User: How does a small helical protein grip a surface where exposed aromatic rings, which favor burial, lie beside acidic side chains, which favor water? The target is a type II toxin-antitoxin system YhaV family toxin from Alteromonas.

Target sequence: MKVHGWTFYWHKAFQIIYSNLLSEVVKLSEKDPDHFDQHPTFKLYESVNNCIFHRVAPDPAHKQFNLGDTFRERNMKHWRRVKKGMPYRFRLFFQYNSGEGAILLAWLNDHSTLRKHNAKTDVYTVFKKKVASGEIPNSFNDLLKECTAAQIQKSS

Starting minibinder: MSKRQKKVVKRTSKSLAFLENALKESGGKDFVFRYMFEGLLYLIVRITGKNPEEVMRELRESL

Computed backbone of the complex, before any changes:
């Protein structure tokens, strides 16, 4: 089944933000166990998981993930981003490759990089800089190599 | 649980079921899925007050 045939990987740039997000949600659940699910931080966490498992996994090739016209780079057309299903001003960036059967979760913005047109802190401006600097590898193969290096693998 | 919390648990449980299937297919070795699975399970436990084993039993029975 192509929807369930994907191996997921993550880059450290995604892992850092996702782990911090989960850590904040855990703290909220301890401080306000009856209402933490109404907090924007929990809603972001829920939306991220929903998007990964119920939007990206079923069809990573879907046109909803195409980069918008306001951010056009010829060498970055293979990048995909999640906008639909995310809270306002948040984006999640990934790549996929059908031949490898792999989805690579690359980055998720936070409150310091919210979508804001013409700002140096804008999510797309920051993402472009991260790719240009090599912080997030641009090519699928280079990105996968860094994602694979982050996994614990055991030889039998 | 409130009606709101029941809806959150229902949505979160769908993601947990997806991750359990993915982990079974990988033989439990996918680090990314395991980390996400444990996070979701913890939060369902916090919302429901049930222990992890009861949460998983109910999830499997609903499949």

Model: It has to cover the rings while giving the charges polar partners. The binder's first helix runs past the target's D37, F42, E46 and F53, and its second covers W10, Y18, V26 and Y45. All structures and outcomes here are computed predictions, and none comes from an assay.

User: What happens with F to L at binder position 31 and Y to D at position 35?

Model: Predicted affinity falls. Binder Y35 rests against the target's W10, Y18, S19 and L22 and hydrogen bonds to S19, whereas aspartate keeps only W10. Position 31 also trades target W10 for Q151. Stripping rings from this hydrophobic patch probably hurts, though neither substitution is tested alone.

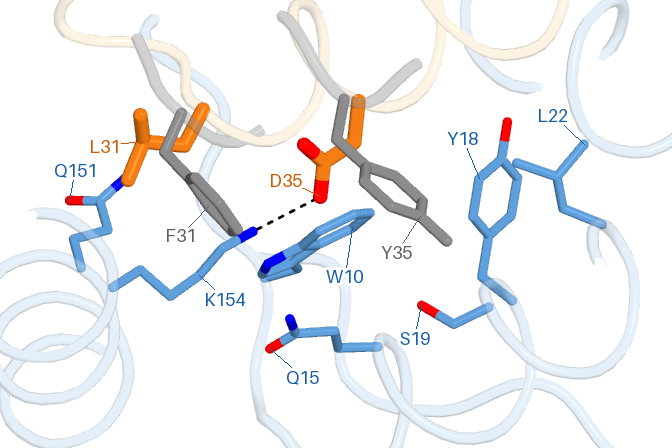
Y35D and F31L near target W10, Y18, S19 and L22, with old side chains gray, new ones orange and target residues blue. Each close-up shows one of several predicted models, with close polar atoms joined by dashes; the text counts only contacts that most of the models share.

User: And L to P at position 43?

Model: The variant ranks far lower. The leucine, in the second helix, nestles against the target's V25, F36 and Y45. With proline there is no reliable model of the complex, plausibly because proline lacks the backbone NH that a helix needs.

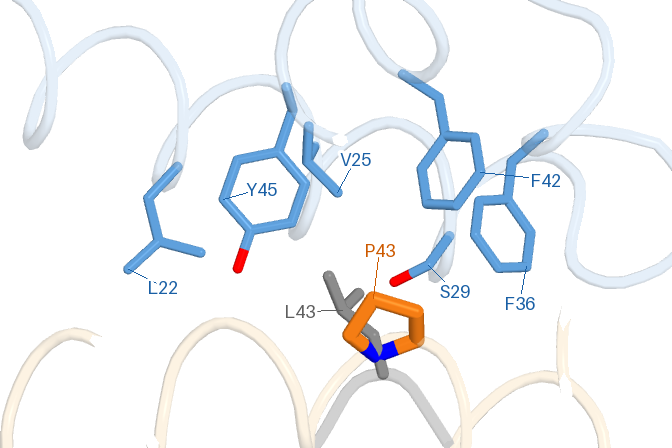
L43P with target V25, F36 and Y45.

User: What about E to K at position 25, in the first helix?

Model: The charge reversal is predicted to be neutral. Neither side chain touches the target consistently, which may explain the indifference.

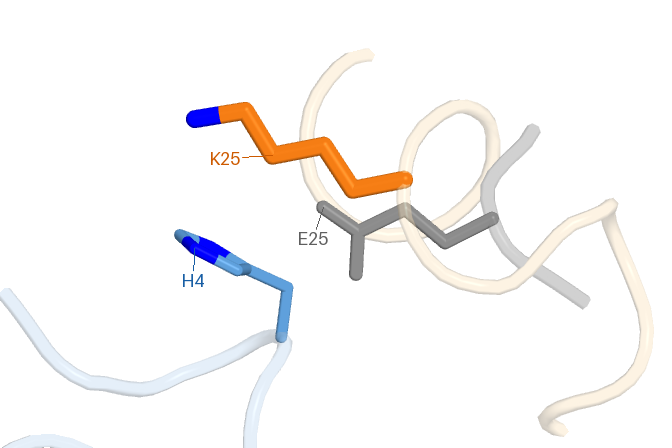
E25K with target H4.

User: Next is R to L at position 4.

Model: This is predicted to be deleterious. Near the start of the first helix, the arginine forms a salt bridge with target D37, hydrogen bonds to the D34 backbone and leans on Q38. Leucine merely touches D34, placing a greasy group against an acidic loop.

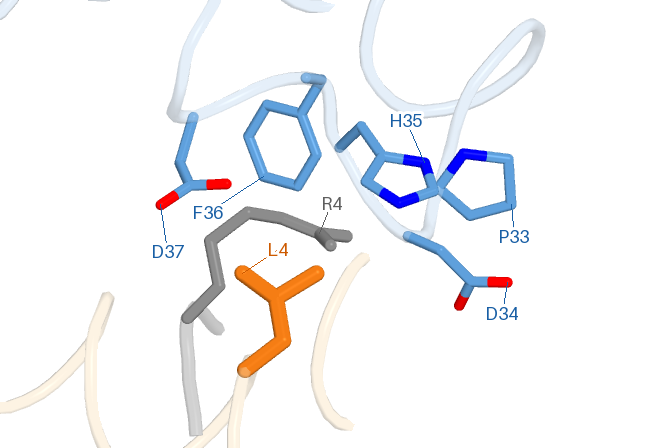
R4L near target D34 and D37, with the old binder superimposed on the new pose.

User: And R to Q at the same position?

Model: Predicted affinity holds steady, although glutamine keeps none of arginine's contacts. New contacts elsewhere, including binder F33 with target F53, may compensate. Losing the salt bridge therefore seems insufficient to explain leucine's result, and polarity may matter more here than charge.

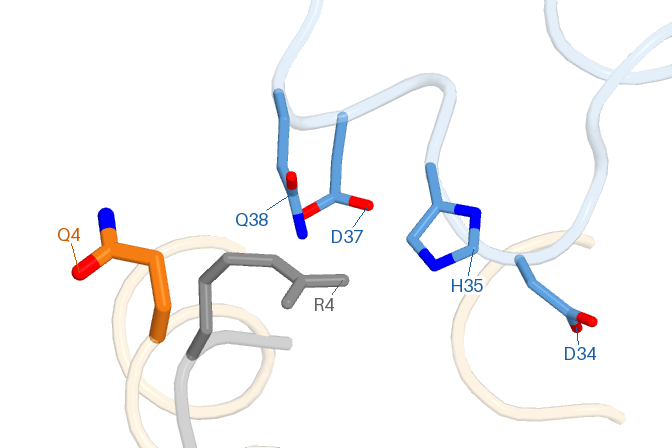
R4Q with target D34, D37 and Q38.

User: How does K to R at position 14 fare?

Model: It ranks about the same. This first-helix lysine only grazes target H54, and arginine keeps the charge without finding a stable partner. The starting design remains the current lead.

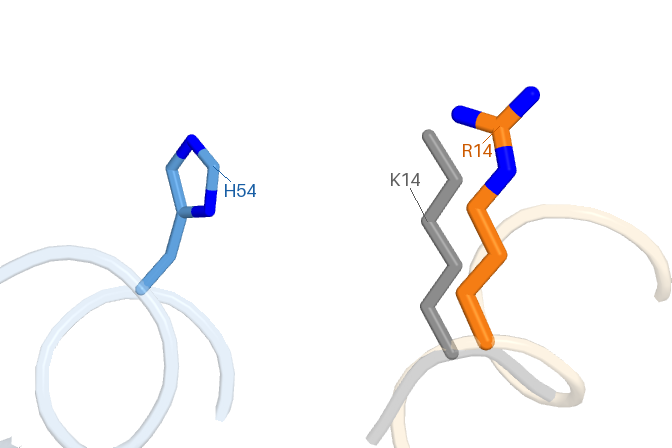
K14R with target H54.

User: What about T to L at position 12 with I to V at position 44?

Model: Predicted affinity rises, and this variant becomes the current lead. The first-helix threonine has no lasting contact, but leucine reaches the ring of target F42. Position 44, in the second helix, stays off the target, while binder F33 gains contact with target F53. The added hydrophobic cover on F42 is a plausible cause, but the pairing leaves the credit uncertain.

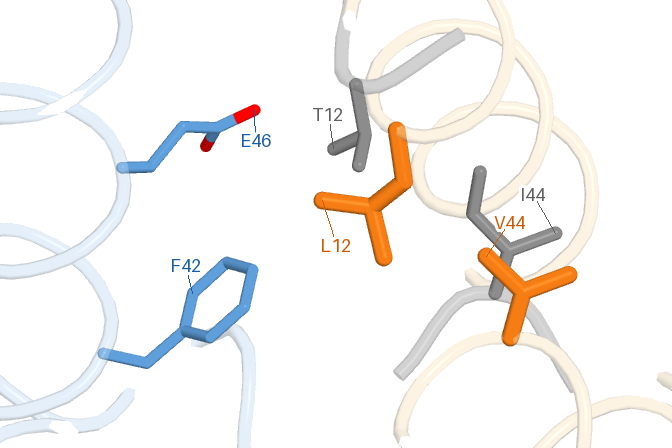
T12L and I44V with target F42 and E46.

User: Now M to F at position 36?

Model: The predicted effect is neutral, so methionine stays. From the second helix it already touches the target's W10, Y18 and F53. Phenylalanine adds F14, but apparently offers little more than a flexible chain that already fits among these rings.

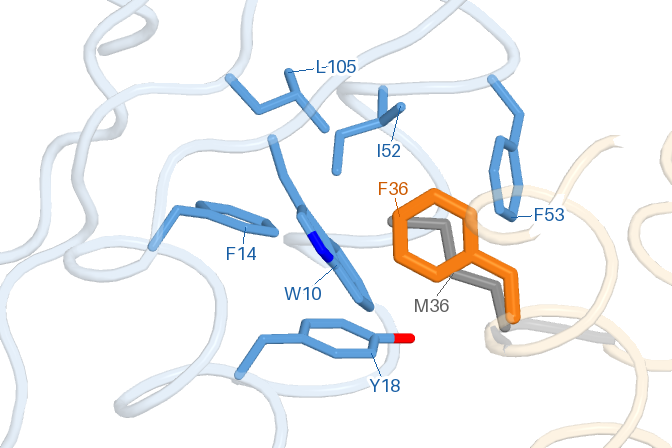
M36F with target W10, F14, Y18 and F53.

User: And L to W at position 19?

Model: It ranks lower. Tryptophan keeps this first-helix leucine's contact with target F53 and adds N49. Other contacts rearrange, however: binder V8 leaves target F42, binder Y35 leaves target L22, and binder Y42 loses its hydrogen bond to target E30. The bulky ring may shift the whole binder.

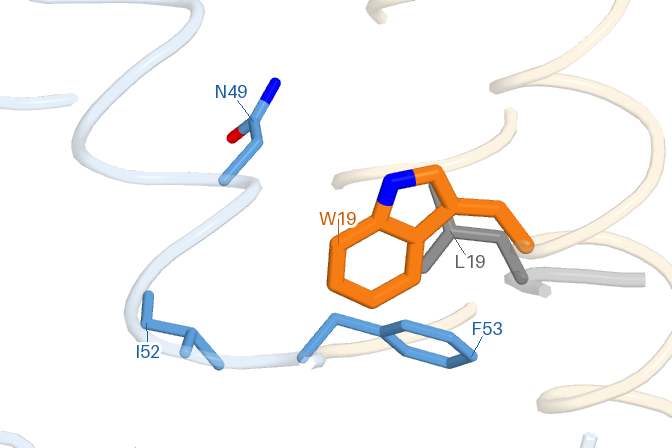
L19W with target N49 and F53.

User: What does L to F at position 40 do?

Model: Predicted affinity drops. The leucine, in the second helix, lies against target Y45, and phenylalanine extends to N49 and F53 as well. The contacts do not explain the decline, though crowding is possible.

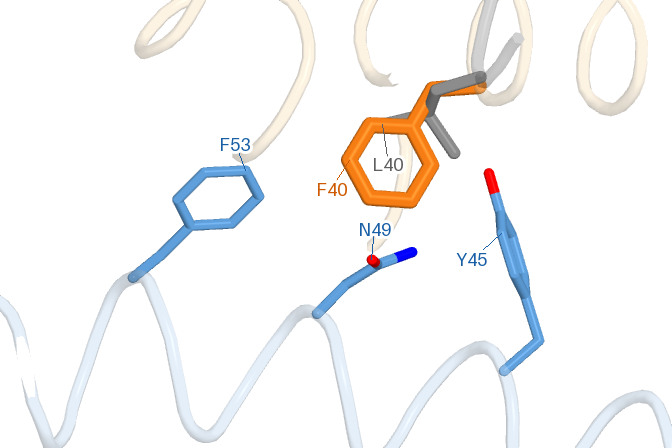
L40F with target Y45, N49 and F53.

User: How about S to W at position 15?

Model: The substitution is predicted to be deleterious. In the current lead, this first-helix serine touches target F53. Tryptophan also presses against the target's N49 and N50, perhaps covering their amides without satisfying them.

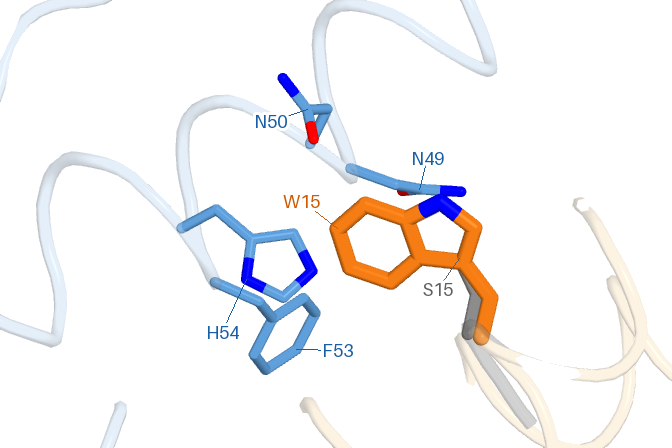
S15W with target N49, N50 and F53.

User: And S to N there?

Model: This one is predicted to be beneficial and becomes the current lead. Asparagine keeps the contact with target F53 and hydrogen bonds to N50 and H54. A compact amide that can both donate and accept seems to suit this polar rim better than serine's short hydroxyl or tryptophan's bulk.

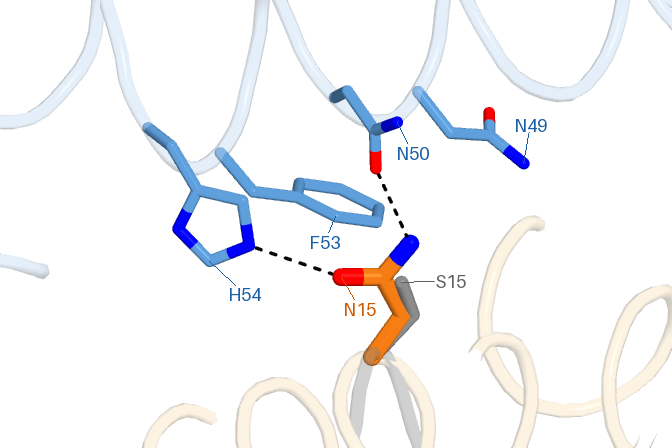
S15N with target N50, F53 and H54.

User: What about L to F at position 19 with E to D at position 25?

Model: The pair ranks lower. Like tryptophan, phenylalanine at 19 touches target N49 as well as F53, while position 25 only brushes the target's N-terminus before and after. The earlier variants point toward the larger ring as the cause, without proving it.

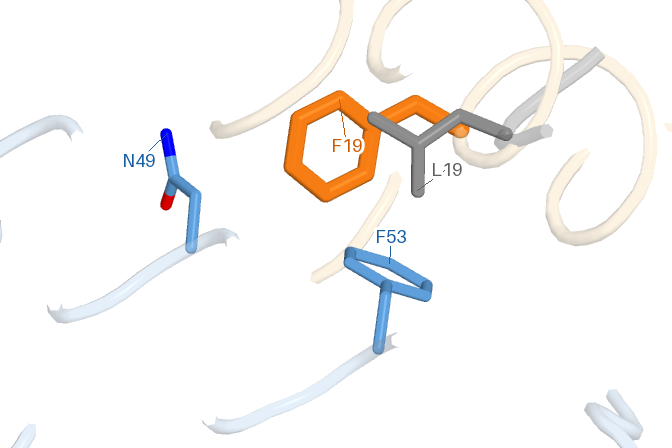
L19F with target N49 and F53.

User: Next is D to Y at position 30, in the loop between the helices.

Model: Predicted affinity is essentially unchanged. The aspartate skims the target's M1 and F8, while tyrosine settles against Y9. With contacts both gained and lost elsewhere, the new packing brings no evident advantage.

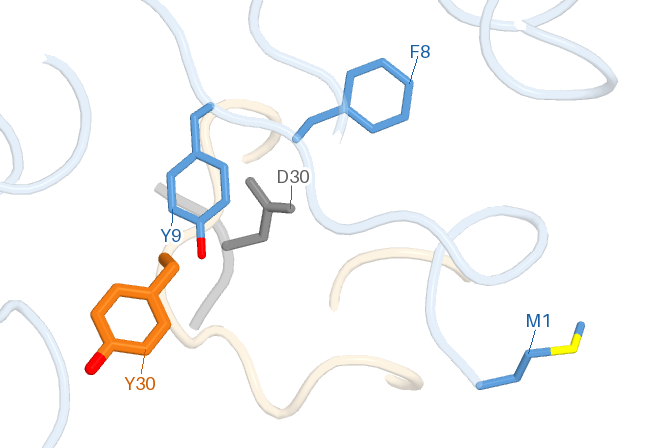
D30Y with target M1, F8 and Y9.

User: And K to E at position 7?

Model: It is predicted to be neutral. Neither residue at this first-helix position engages the target, so its charge seems to matter little.

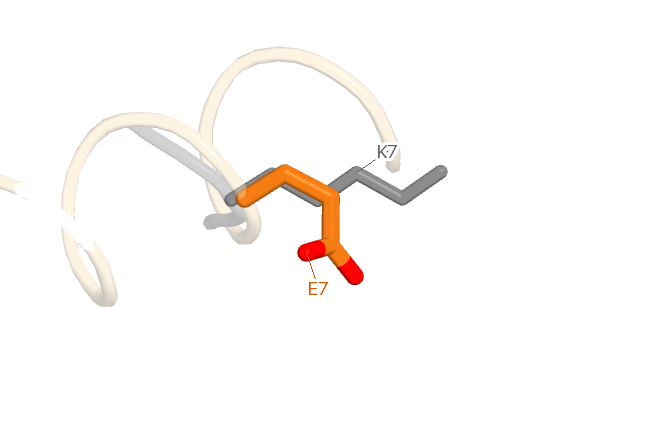
K7E, with no target residue close enough to draw.

User: What happens with F to D at position 18 and M to Q at position 36?

Model: The variant ranks level with the current lead, which is kept. Aspartate at 18 gives up target V3, still touches F53 and hydrogen bonds to H54, while binder N15 loses its own bond to that histidine. Glutamine at 36 leaves the target's W10 and F53 but touches Y18 and L22, and hydrogen bonds to the Y18 backbone and to Y45. The new polar bonds may offset the lost hydrophobic burial.

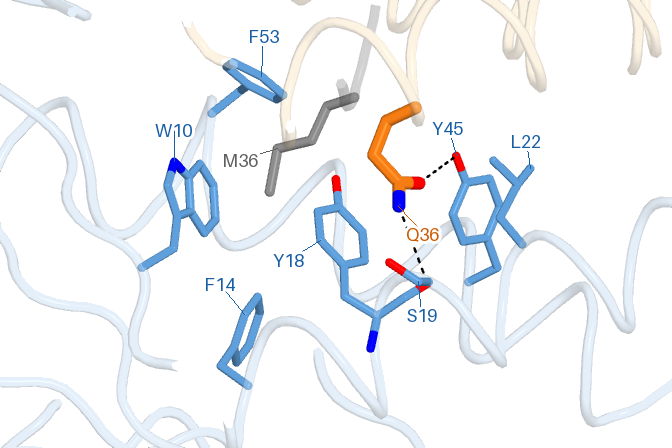
M36Q with target W10, Y18, L22, Y45 and F53.

User: How about L to W at position 12 with L to F at position 43?

Model: Predicted affinity falls sharply. Tryptophan keeps target F42 and adds a hydrogen bond to E46. Phenylalanine keeps the target's V25, V26 and Y45 and adds L22, while binder Y42 loses its hydrogen bond to target E30. The larger side chains may overfill their sites, but neither can be singled out.

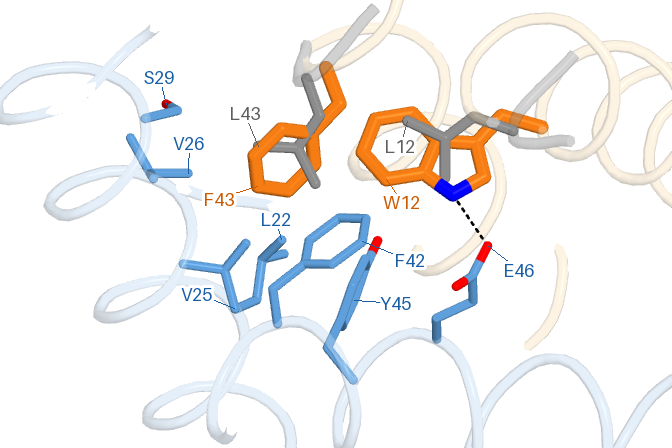
L12W and L43F with target L22, V25, V26, F42, Y45 and E46.

User: And V to A at position 8?

Model: The variant ranks higher and becomes the current lead. Alanine touches the target's D37 and F42 just as valine does. Nearby, binder Q5 gains a hydrogen bond to the backbone of target D34 and contacts with D34 and F36, although binder Y42 and R46 lose interactions with target E30. The smaller, helix-favoring residue may let the first helix settle closer.

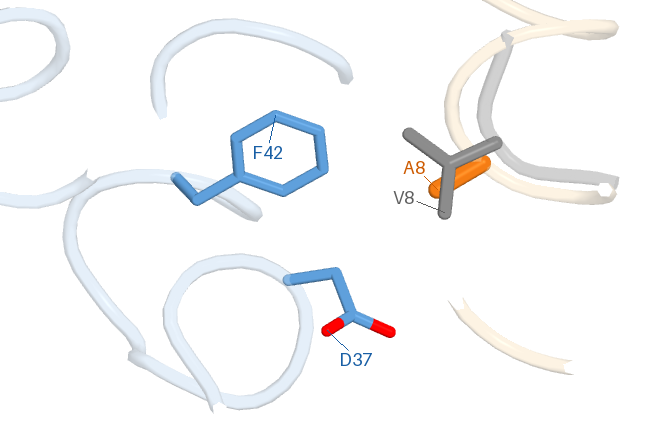
V8A with target D37 and F42.

User: Which design is best overall?

Model: This last one, which carries V to A at 8, T to L at 12, S to N at 15 and I to V at 44. It ranks far above the start, and its interface is predicted with confidence.

Final sequence: MSKRQKKAVKRLSKNLAFLENALKESGGKDFVFRYMFEGLLYLVVRITGKNPEEVMRELRESL

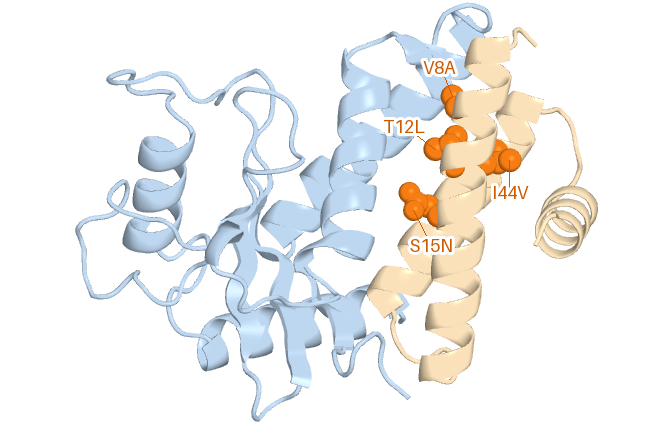
The final complex, with the target pale blue, the binder pale orange and side chains that differ from the start as orange spheres.

User: So what does this target want from a binder?

Model: The predictions favor close-fitting hydrophobic side chains bordered by polar partners. On the first helix, that means a small residue at 8 and probably leucine at 12 over target F42, asparagine at 15 for target N50 and H54, and leucine at 19 against target F53. Position 4 does best kept polar beside the acidic loop. Binder R11 and R46 pair with target E46 and E30, though neither is tested by substitution.

On the second helix, the predictions favor leucines at 40 and 43 against target Y45, and keeping the aromatic pair at 31 and 35, with the tyrosine covering target W10 and Y18. Position 36 is more tolerant, as are 7, 14, 25 and 30.

They disfavor proline at 43, leucine at 4, and large rings at 15, 19 and 40, or at 12 and 43 together. On this surface, fit and matching polarity appear to matter more than extra contact.